The target is YybR, a putative HTH-type transcriptional regulator from Pseudomonadota: MTNEKRPPWNPYLATCPTRQVLDCVADKWAVLIIGLLLGGPRRFGELRRDIEGVSQKMLTQTLRSLERDGIIDRKVFASVPPKVEYSLSTLGESLATALDELRLWAEKNIEDVLRNRELYDGASDRQE

The starting binder is a nanobody, numbered sequentially rather than by an antibody scheme: EVQLVESGGGLVQAGGSLRLSCVASGIEVEYSELAWYRQPPGNERDWVATIYDDEPTYADSVKGRFTVSRDNAKNTLYLQMNSLEPEDTATYYCWDVLIEIWGQGTLVTVSS

Folding the sequences together gives this model.
Amino acid sequence: MTNEKRPPWNPYLATCPTRQVLDCVADKWAVLIIGLLLGGPRRFGELRRDIEGVSQKMLTQTLRSLERDGIIDRKVFASVPPKVEYSLSTLGESLATALDELRLWAEKNIEDVLRNRELYDGASDRQE
Amino acid sequence: EVQLVESGGGLVQAGGSLRLSCVASGIEVEYSELAWYRQPPGNERDWVATIYDDEPTYADSVKGRFTVSRDNAKNTLYLQMNSLEPEDTATYYCWDVLIEIWGQGTLVTVSS
Repeated sequence: MTNEKRPPWNPYLATCPTRQVLDCVADKWAVLIIGLLLGGPRRFGELRRDIEGVSQKMLTQTLRSLERDGIIDRKVFASVPPKVEYSLSTLGESLATALDELRLWAEKNIEDVLRNRELYDGASDRQE
Repeated sequence: EVQLVESGGGLVQAGGSLRLSCVASGIEVEYSELAWYRQPPGNERDWVATIYDDEPTYADSVKGRFTVSRDNAKNTLYLQMNSLEPEDTATYYCWDVLIEIWGQGTLVTVSS
């Protein structure tokens, strides 16, 4: 019964900090940013243009969160006007690999997800 | 449309103080990253100060004399300039690091 090789972290505890990474991947803006940055460095305006529907607020907050966690790097180039680029860190590249598997799953299964949603919503209409 | 409008420039004697404002529209300063630059006559634009995630940073030439701050309710960036020197004479611009847009500038002249 003794498990000598158990990991030191337990995400089923409310205080486990690995939950913060799970929160990141639950944020669609973080996932989309990481996906675009796999293609190389990007400026803020490029990310905003390429991520349809993202507001300045959401993009800023998400980029700051990713930078704070060391998932992306923010580099300032000393030019006039100055330029800022965002790129994946080494840690961010390893996370992006895991997220790519999730993206592939979503692309493969989205039709089933939408179909099940239609069935669920059709059943809910009977209440009225 | 996004706009940055600087104001508060003028003529001031050496040793004096001046407060510049940069009013933003079309963005929220809370969710942006803003900086002050200045262009002395006949020279290039030089960095003065930046606020990033509520942390100010300053060029060595202004540290201790200038204070950058932000008022989210008024959607305004400020530059408090104290102990002004003739070398501080310049047109002062605010710059939005994220949107990559300049304001029109406000002229500060420090007389000896």

The site on YybR spans helices (F44, R48, Q56, K57, T60, Q61, R64, E67), strands (R74, V84, Y86) and loops (R43, V80, P81, P82), mixing positive charges with nonpolar patches. All structures and changes in binding here come from computation, not measurement. Each mutant is compared with the parent sequence, meaning the best design so far. Mutated positions always belong to the binder.

The first mutant is Y52→H + L98→Q + I99→P. In CDR2, Y52 hydrogen-bonds to the target's E67 and rests on its R74. In CDR3, L98 lies against the target's F44, while I99 grazes F44 and R48. Carrying these mutations, the binder is predicted to attach far less firmly. H52 loses the hydrogen bond, and P99 makes no lasting contact, although Q98 stays on F44 and hydrogen-bonds to the target's Y86. Proline may distort the loop, but the three effects cannot be separated.

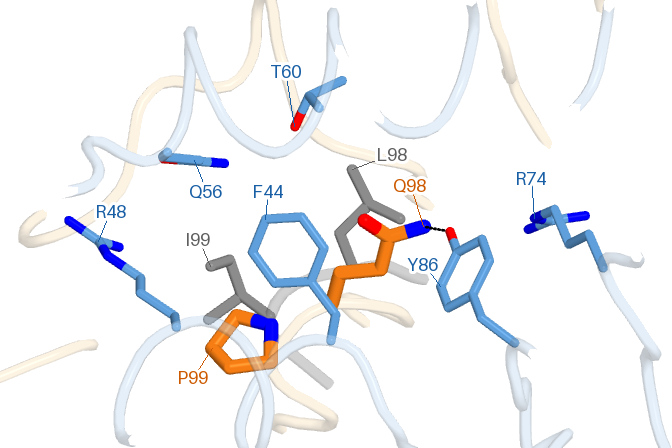
L98→Q and I99→P near the target's F44, R48 and Y86, with old side chains in gray, new ones in orange and target residues in blue. Throughout, dashed lines are the polar contacts of just the one model drawn; only those that persist from model to model count as bonds in the text.

Next comes D53→N + I99→T. D53, in CDR2, lies against the target's R64, and I99 brushes its F44 and R48. The predicted takeaway is that binding deteriorates. N53 still touches R64, and the binder's W102 picks up the target's V80, but T99 has no persistent partner. Removing a negative charge beside an arginine could be costly, as could shrinking a nonpolar side chain near F44.

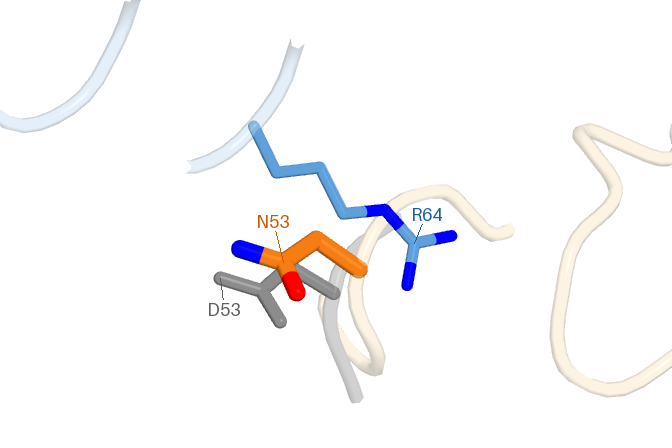
D53→N beside the target's R64.

E100→R changes a CDR3 glutamate that forms a salt bridge with the target's R43. Engineered into the parent sequence, it loosens predicted binding. R100 puts a positive charge close to R43, so an attraction has probably become a repulsion.

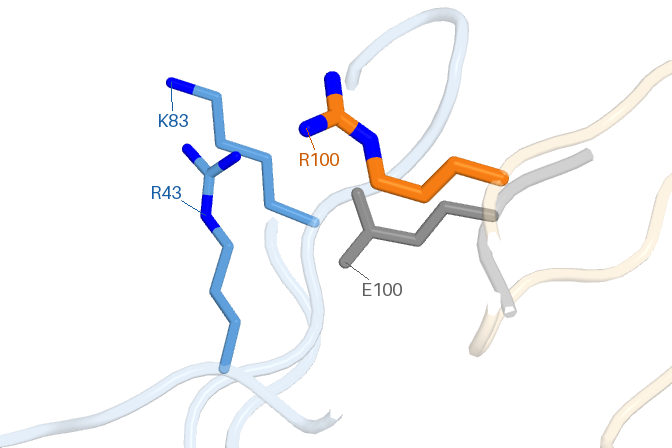
E100→R with the target's R43 and K83.

E28→L + S32→D alters two CDR1 residues that only skim the target, E28 at Q56 and S32 at Q56 and R64. Carrying both, the binder is expected to attach about as firmly as before. L28 makes a backbone hydrogen bond with the target's Q56, D32 hydrogen-bonds to Q56 and makes a backbone hydrogen bond with R64, and the binder's Y52 now touches R64. Such additions need not help, perhaps because exposed polar groups already bond well with water. The parent sequence stays.

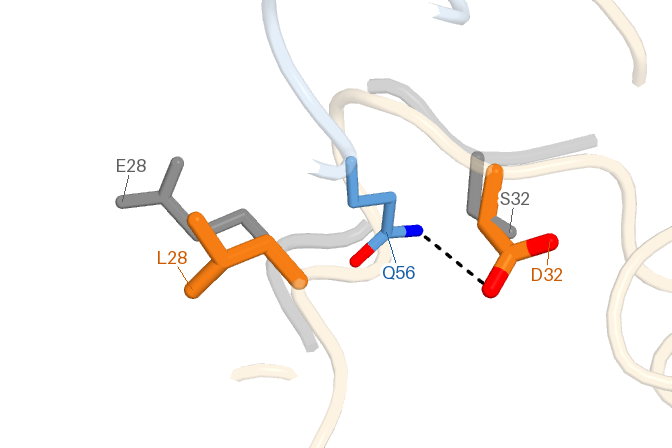
S32→D and E28→L around the target's Q56.

In Y31→N + L98→F, the CDR1 tyrosine being replaced covers the target's K57 and T60 and has a backbone hydrogen bond with T60, while L98 sits on the target's F44. The computed takeaway is weaker binding. N31 has backbone hydrogen bonds with Q56 and T60 and still touches K57, but no longer packs against T60. F98 reaches both F44 and T60, and the binder's Y52 meets R64. Losing the tyrosine ring is a plausible cause, though F98 may share the blame.

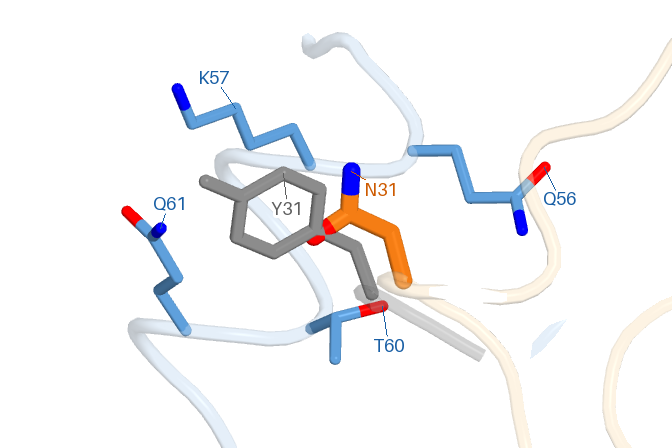
Y31→N among the target's Q56, K57, T60 and Q61.

Y52→R replaces, on its own, the tyrosine that hydrogen-bonds to the target's E67 and leans on its R74. Built into the parent sequence, this mutation tightens modelled binding, and it is carried forward. R52 forms a salt bridge with E67 and still packs against R74, despite their like charges. The new charge pair may contribute, but with attraction and repulsion arriving together, the contacts do not settle the reason.

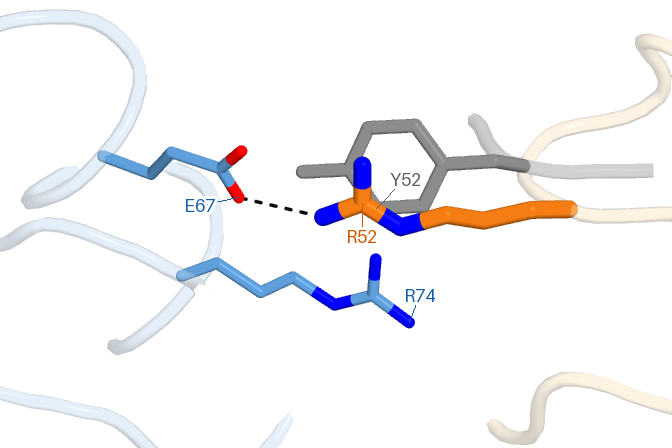
Y52→R with the target's E67 and R74.

D53→E + V97→I lengthens two side chains by a carbon each. In the current parent sequence, D53 forms a salt bridge with the target's R64, and V97 in CDR3 only just reaches its V84. With this pair, the binder should attach more firmly, according to the prediction, and both mutations are kept. E53 retains the salt bridge and packing, while I97 settles against V84. A snugger nonpolar fit or a more comfortable reach to R64 could explain the gain.

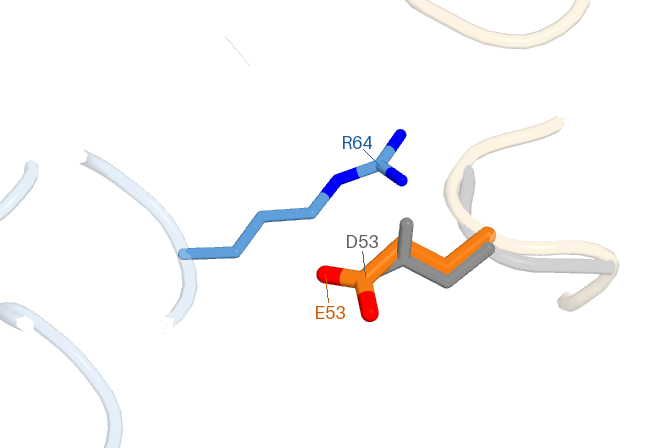
D53→E beside the target's R64.

E33→L swaps out a CDR1 glutamate that is salt-bridged to the target's R74. Here the takeaway is a steep fall in predicted binding. L33 makes only glancing contact with R74 and V84, and the binder's framework Y37 loses its contact with the target's V80. Leucine offers neither charge nor hydrogen bonds, so it probably leaves R74 without a suitable partner.

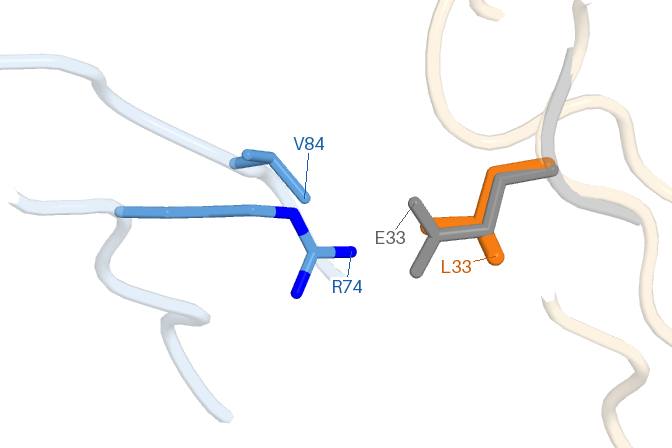
E33→L near the target's R74 and V84.

E33→Q + E53→Q turns two acids into amides of similar shape. E33 forms a salt bridge with the target's R74, and E53 with its R64. Introduced into the parent sequence, the pair is computed to loosen binding. Q33 hydrogen-bonds to R74 and Q53 lies against R64, but both salt bridges are gone. Since shape hardly changes, charge is the likely cause, at one position or both.

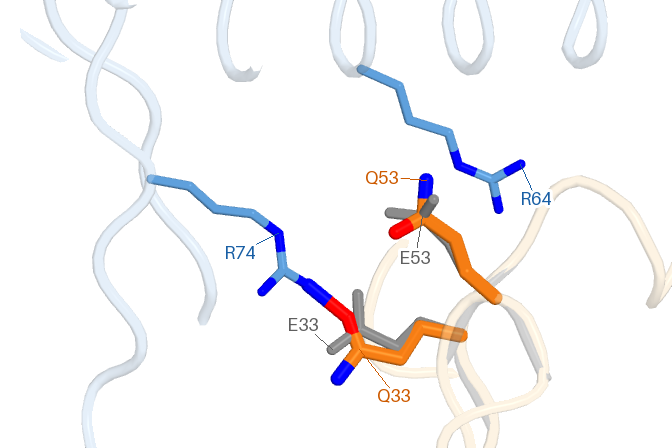
E53→Q and E33→Q with the target's R64 and R74.

Y31→D removes a ring that now spreads over the target's Q56, K57, T60 and Q61, at a position with backbone hydrogen bonds to Q56 and T60. Carrying it, the binder is predicted to hold less firmly. D31 keeps those hydrogen bonds but packs only against Q56 and K57, and the binder's E28 loses its backbone hydrogen bond with Q56. Even near a lysine, a negative charge apparently cannot make up for the ring's broad surface.

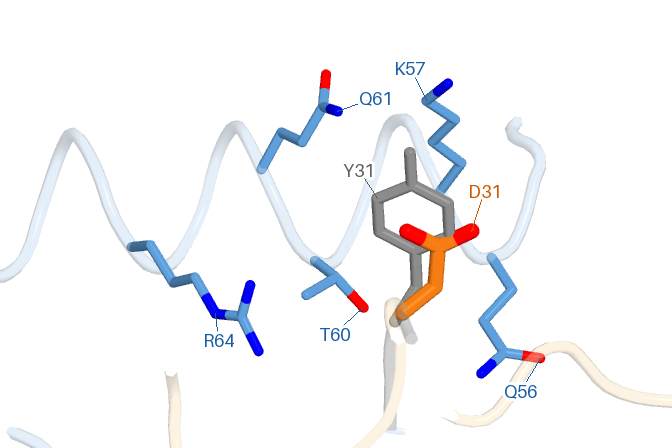
Y31→D among the target's Q56, K57, T60, Q61 and R64.

The next mutant is E30→Q + S32→Y + L98→Y. E30 in CDR1 grazes the target's R64, S32 grazes Q56 and R64, and L98 rests on F44. The modelled takeaway is that binding deteriorates sharply. Q30 remains marginal, Y32 packs against F44 and Q56 and hydrogen-bonds to R48 and Q56, and Y98 touches F44 and V84. However, the binder's E28 and Y31 lose their backbone hydrogen bonds with Q56, and Y31 leaves Q61. The added bulk may push CDR1 out of place, outweighing the new contacts.

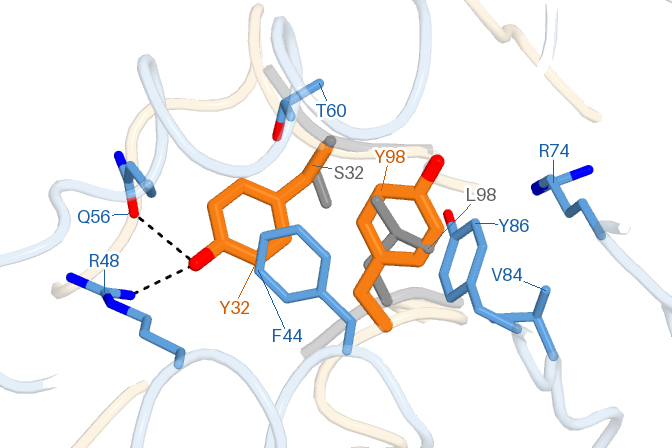
L98→Y and S32→Y near the target's F44, R48, Q56 and V84.

E30→Y + S32→E revisits the two CDR1 residues that lightly touch the target's R64 and, in the case of S32, Q56. Placed in the parent sequence, these mutations greatly loosen predicted binding. Y30 finds no stable contact, while E32 hydrogen-bonds to Q56. The binder's E28 and Y31 again lose their backbone hydrogen bonds with Q56, and Y31 stops packing against it. As in the previous mutant, replacing E30 while enlarging position 32 seems to unseat the loop, though either mutation could be responsible.

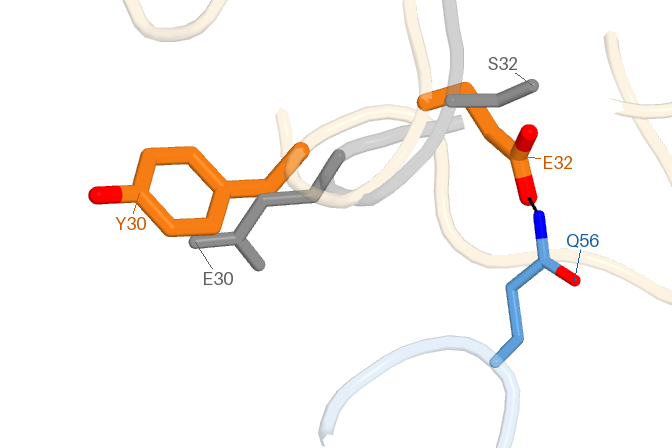
S32→E and E30→Y near the target's Q56.

Y31→I puts a branched nonpolar side chain in place of the ring covering the target's Q56, K57, T60 and Q61. With it, the binder is expected to attach much less firmly. I31 touches only Q56 and K57, and the backbone hydrogen bonds at binder positions 31 and 28 disappear. Asparagine and aspartate both kept those at position 31, so isoleucine may disturb the backbone as well as covering less of the helix.

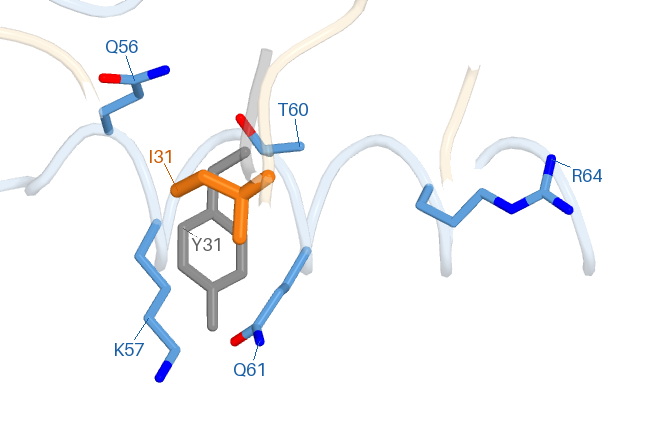
Y31→I among the target's Q56, K57, T60, Q61 and R64.

E28→D + W95→M + I99→F touches CDR1 and CDR3. E28 has a backbone hydrogen bond with the target's Q56, W95 lies on its P81 and P82, and I99 now packs against its F44. The predicted takeaway is that binding improves, and all three mutations join the parent sequence. D28 keeps the hydrogen bond, M95 touches only P82, and F99 extends across F44, R48 and Q56. The binder's framework R45 also gains contact with the target's V80. The wider reach of F99 is an appealing explanation, since a ring can lie against both phenylalanine and arginine, but this mutant does not isolate it.

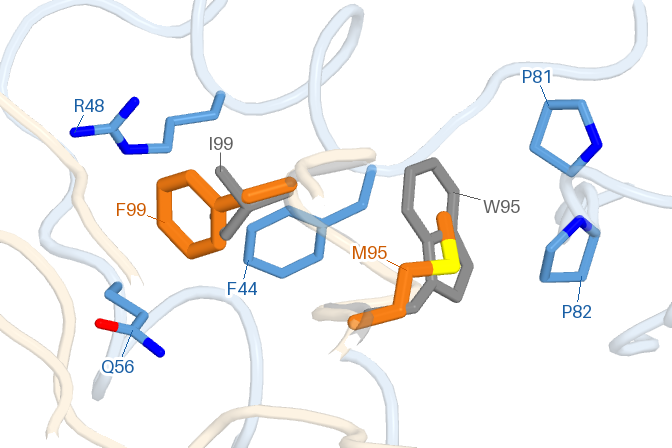
I99→F and W95→M with the target's F44, R48, Q56, P81 and P82.

R52→H replaces an arginine that forms a salt bridge with the target's E67 and packs against R74, while sitting close to the like charges of R64 and R74. Engineered into the parent sequence, it roughly preserves computed binding, and R52 is retained. H52 keeps only the packing against R74, and the binder's E53 now lies near the like-charged E67. Lost attraction and relieved repulsion may about cancel, so the salt bridge appears dispensable in this background. The result also suggests that H52 was not the main problem in the first mutant.

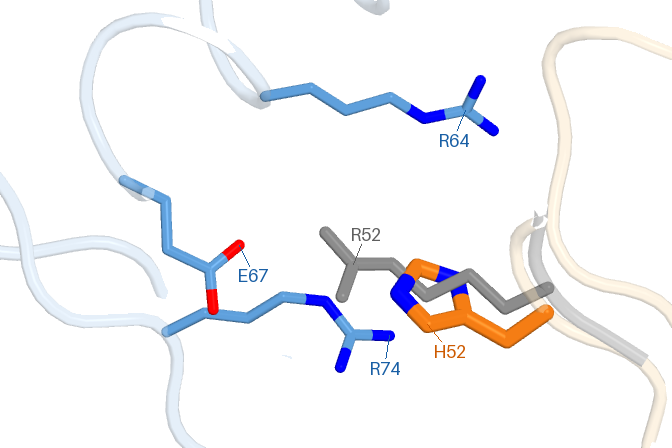
R52→H with the target's R64, E67 and R74.

E33→Q + M95→W neutralizes the salt-bridge partner of the target's R74 and restores tryptophan where methionine touches its P82. Carrying this pair, the binder is predicted to attach less firmly. Q33 keeps only a hydrogen bond to R74. W95 packs against P81 and P82 and hydrogen-bonds to the P82 backbone, but the binder's R45 and W102 both lose the target's V80. The missing charge fits the other results at position 33, although the larger ring may also hold the framework away from that loop.

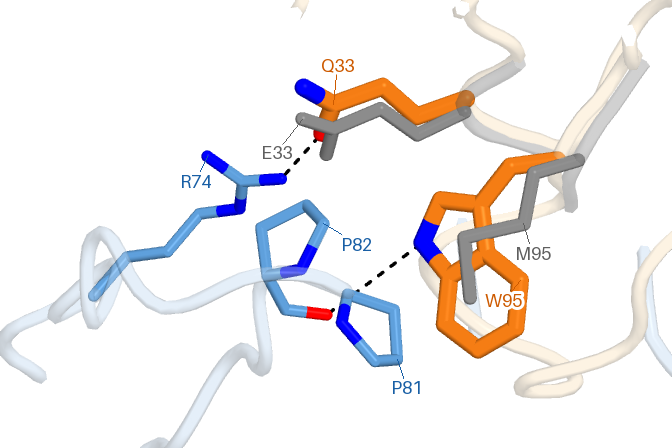
M95→W and E33→Q with the target's R74, P81 and P82.

The best design overall carries E28→D + Y52→R + D53→E + W95→M + V97→I + I99→F. It is predicted to bind far better than the starting nanobody, and its interface is modelled with confidence.

Its sequence is: EVQLVESGGGLVQAGGSLRLSCVASGIDVEYSELAWYRQPPGNERDWVATIREDEPTYADSVKGRFTVSRDNAKNTLYLQMNSLEPEDTATYYCMDILFEIWGQGTLVTVSS

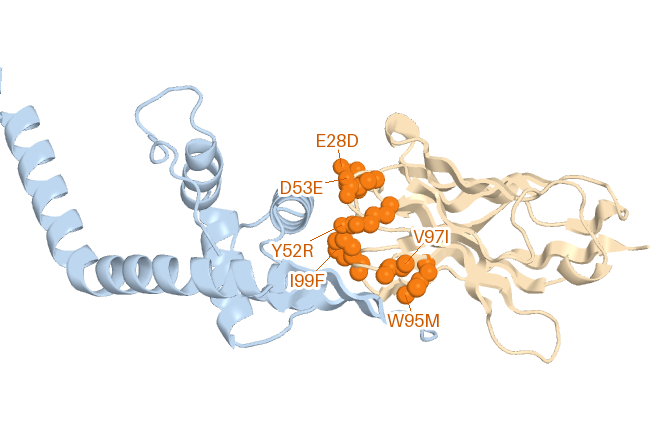
The whole final complex, with the target in pale blue, the binder in pale orange and the side chains that differ from the start as orange spheres.

For this target, the predictions favor acids facing its arginines: binder E33 against R74, E100 against R43 and, on less direct evidence, E53 against R64. They favor tyrosine at binder position 31, covering the target's helix from Q56 to Q61, with the backbone hydrogen bonds of CDR1 intact. At position 52, arginine does better than tyrosine, and histidine does about as well as arginine.

The predictions also favor a nonpolar CDR3, with M95 on the target's P82, I97 on P82 and V84, L98 on F44, and F99 across F44, R48 and Q56, although these positions were only changed in combinations. Framework residues Y37, R45 and W102 complete the contact with the target's V80 to P82 loop.

The changes to avoid are neutralizing or reversing the key acids, trading Y31 for a smaller side chain, and replacing E30 while enlarging S32. Proline or threonine at position 99 and replacements for L98 appear only in mutants predicted to be weaker, so they call for caution. New contacts alone are a poor guide, especially when they come at the expense of those that already seat the loops.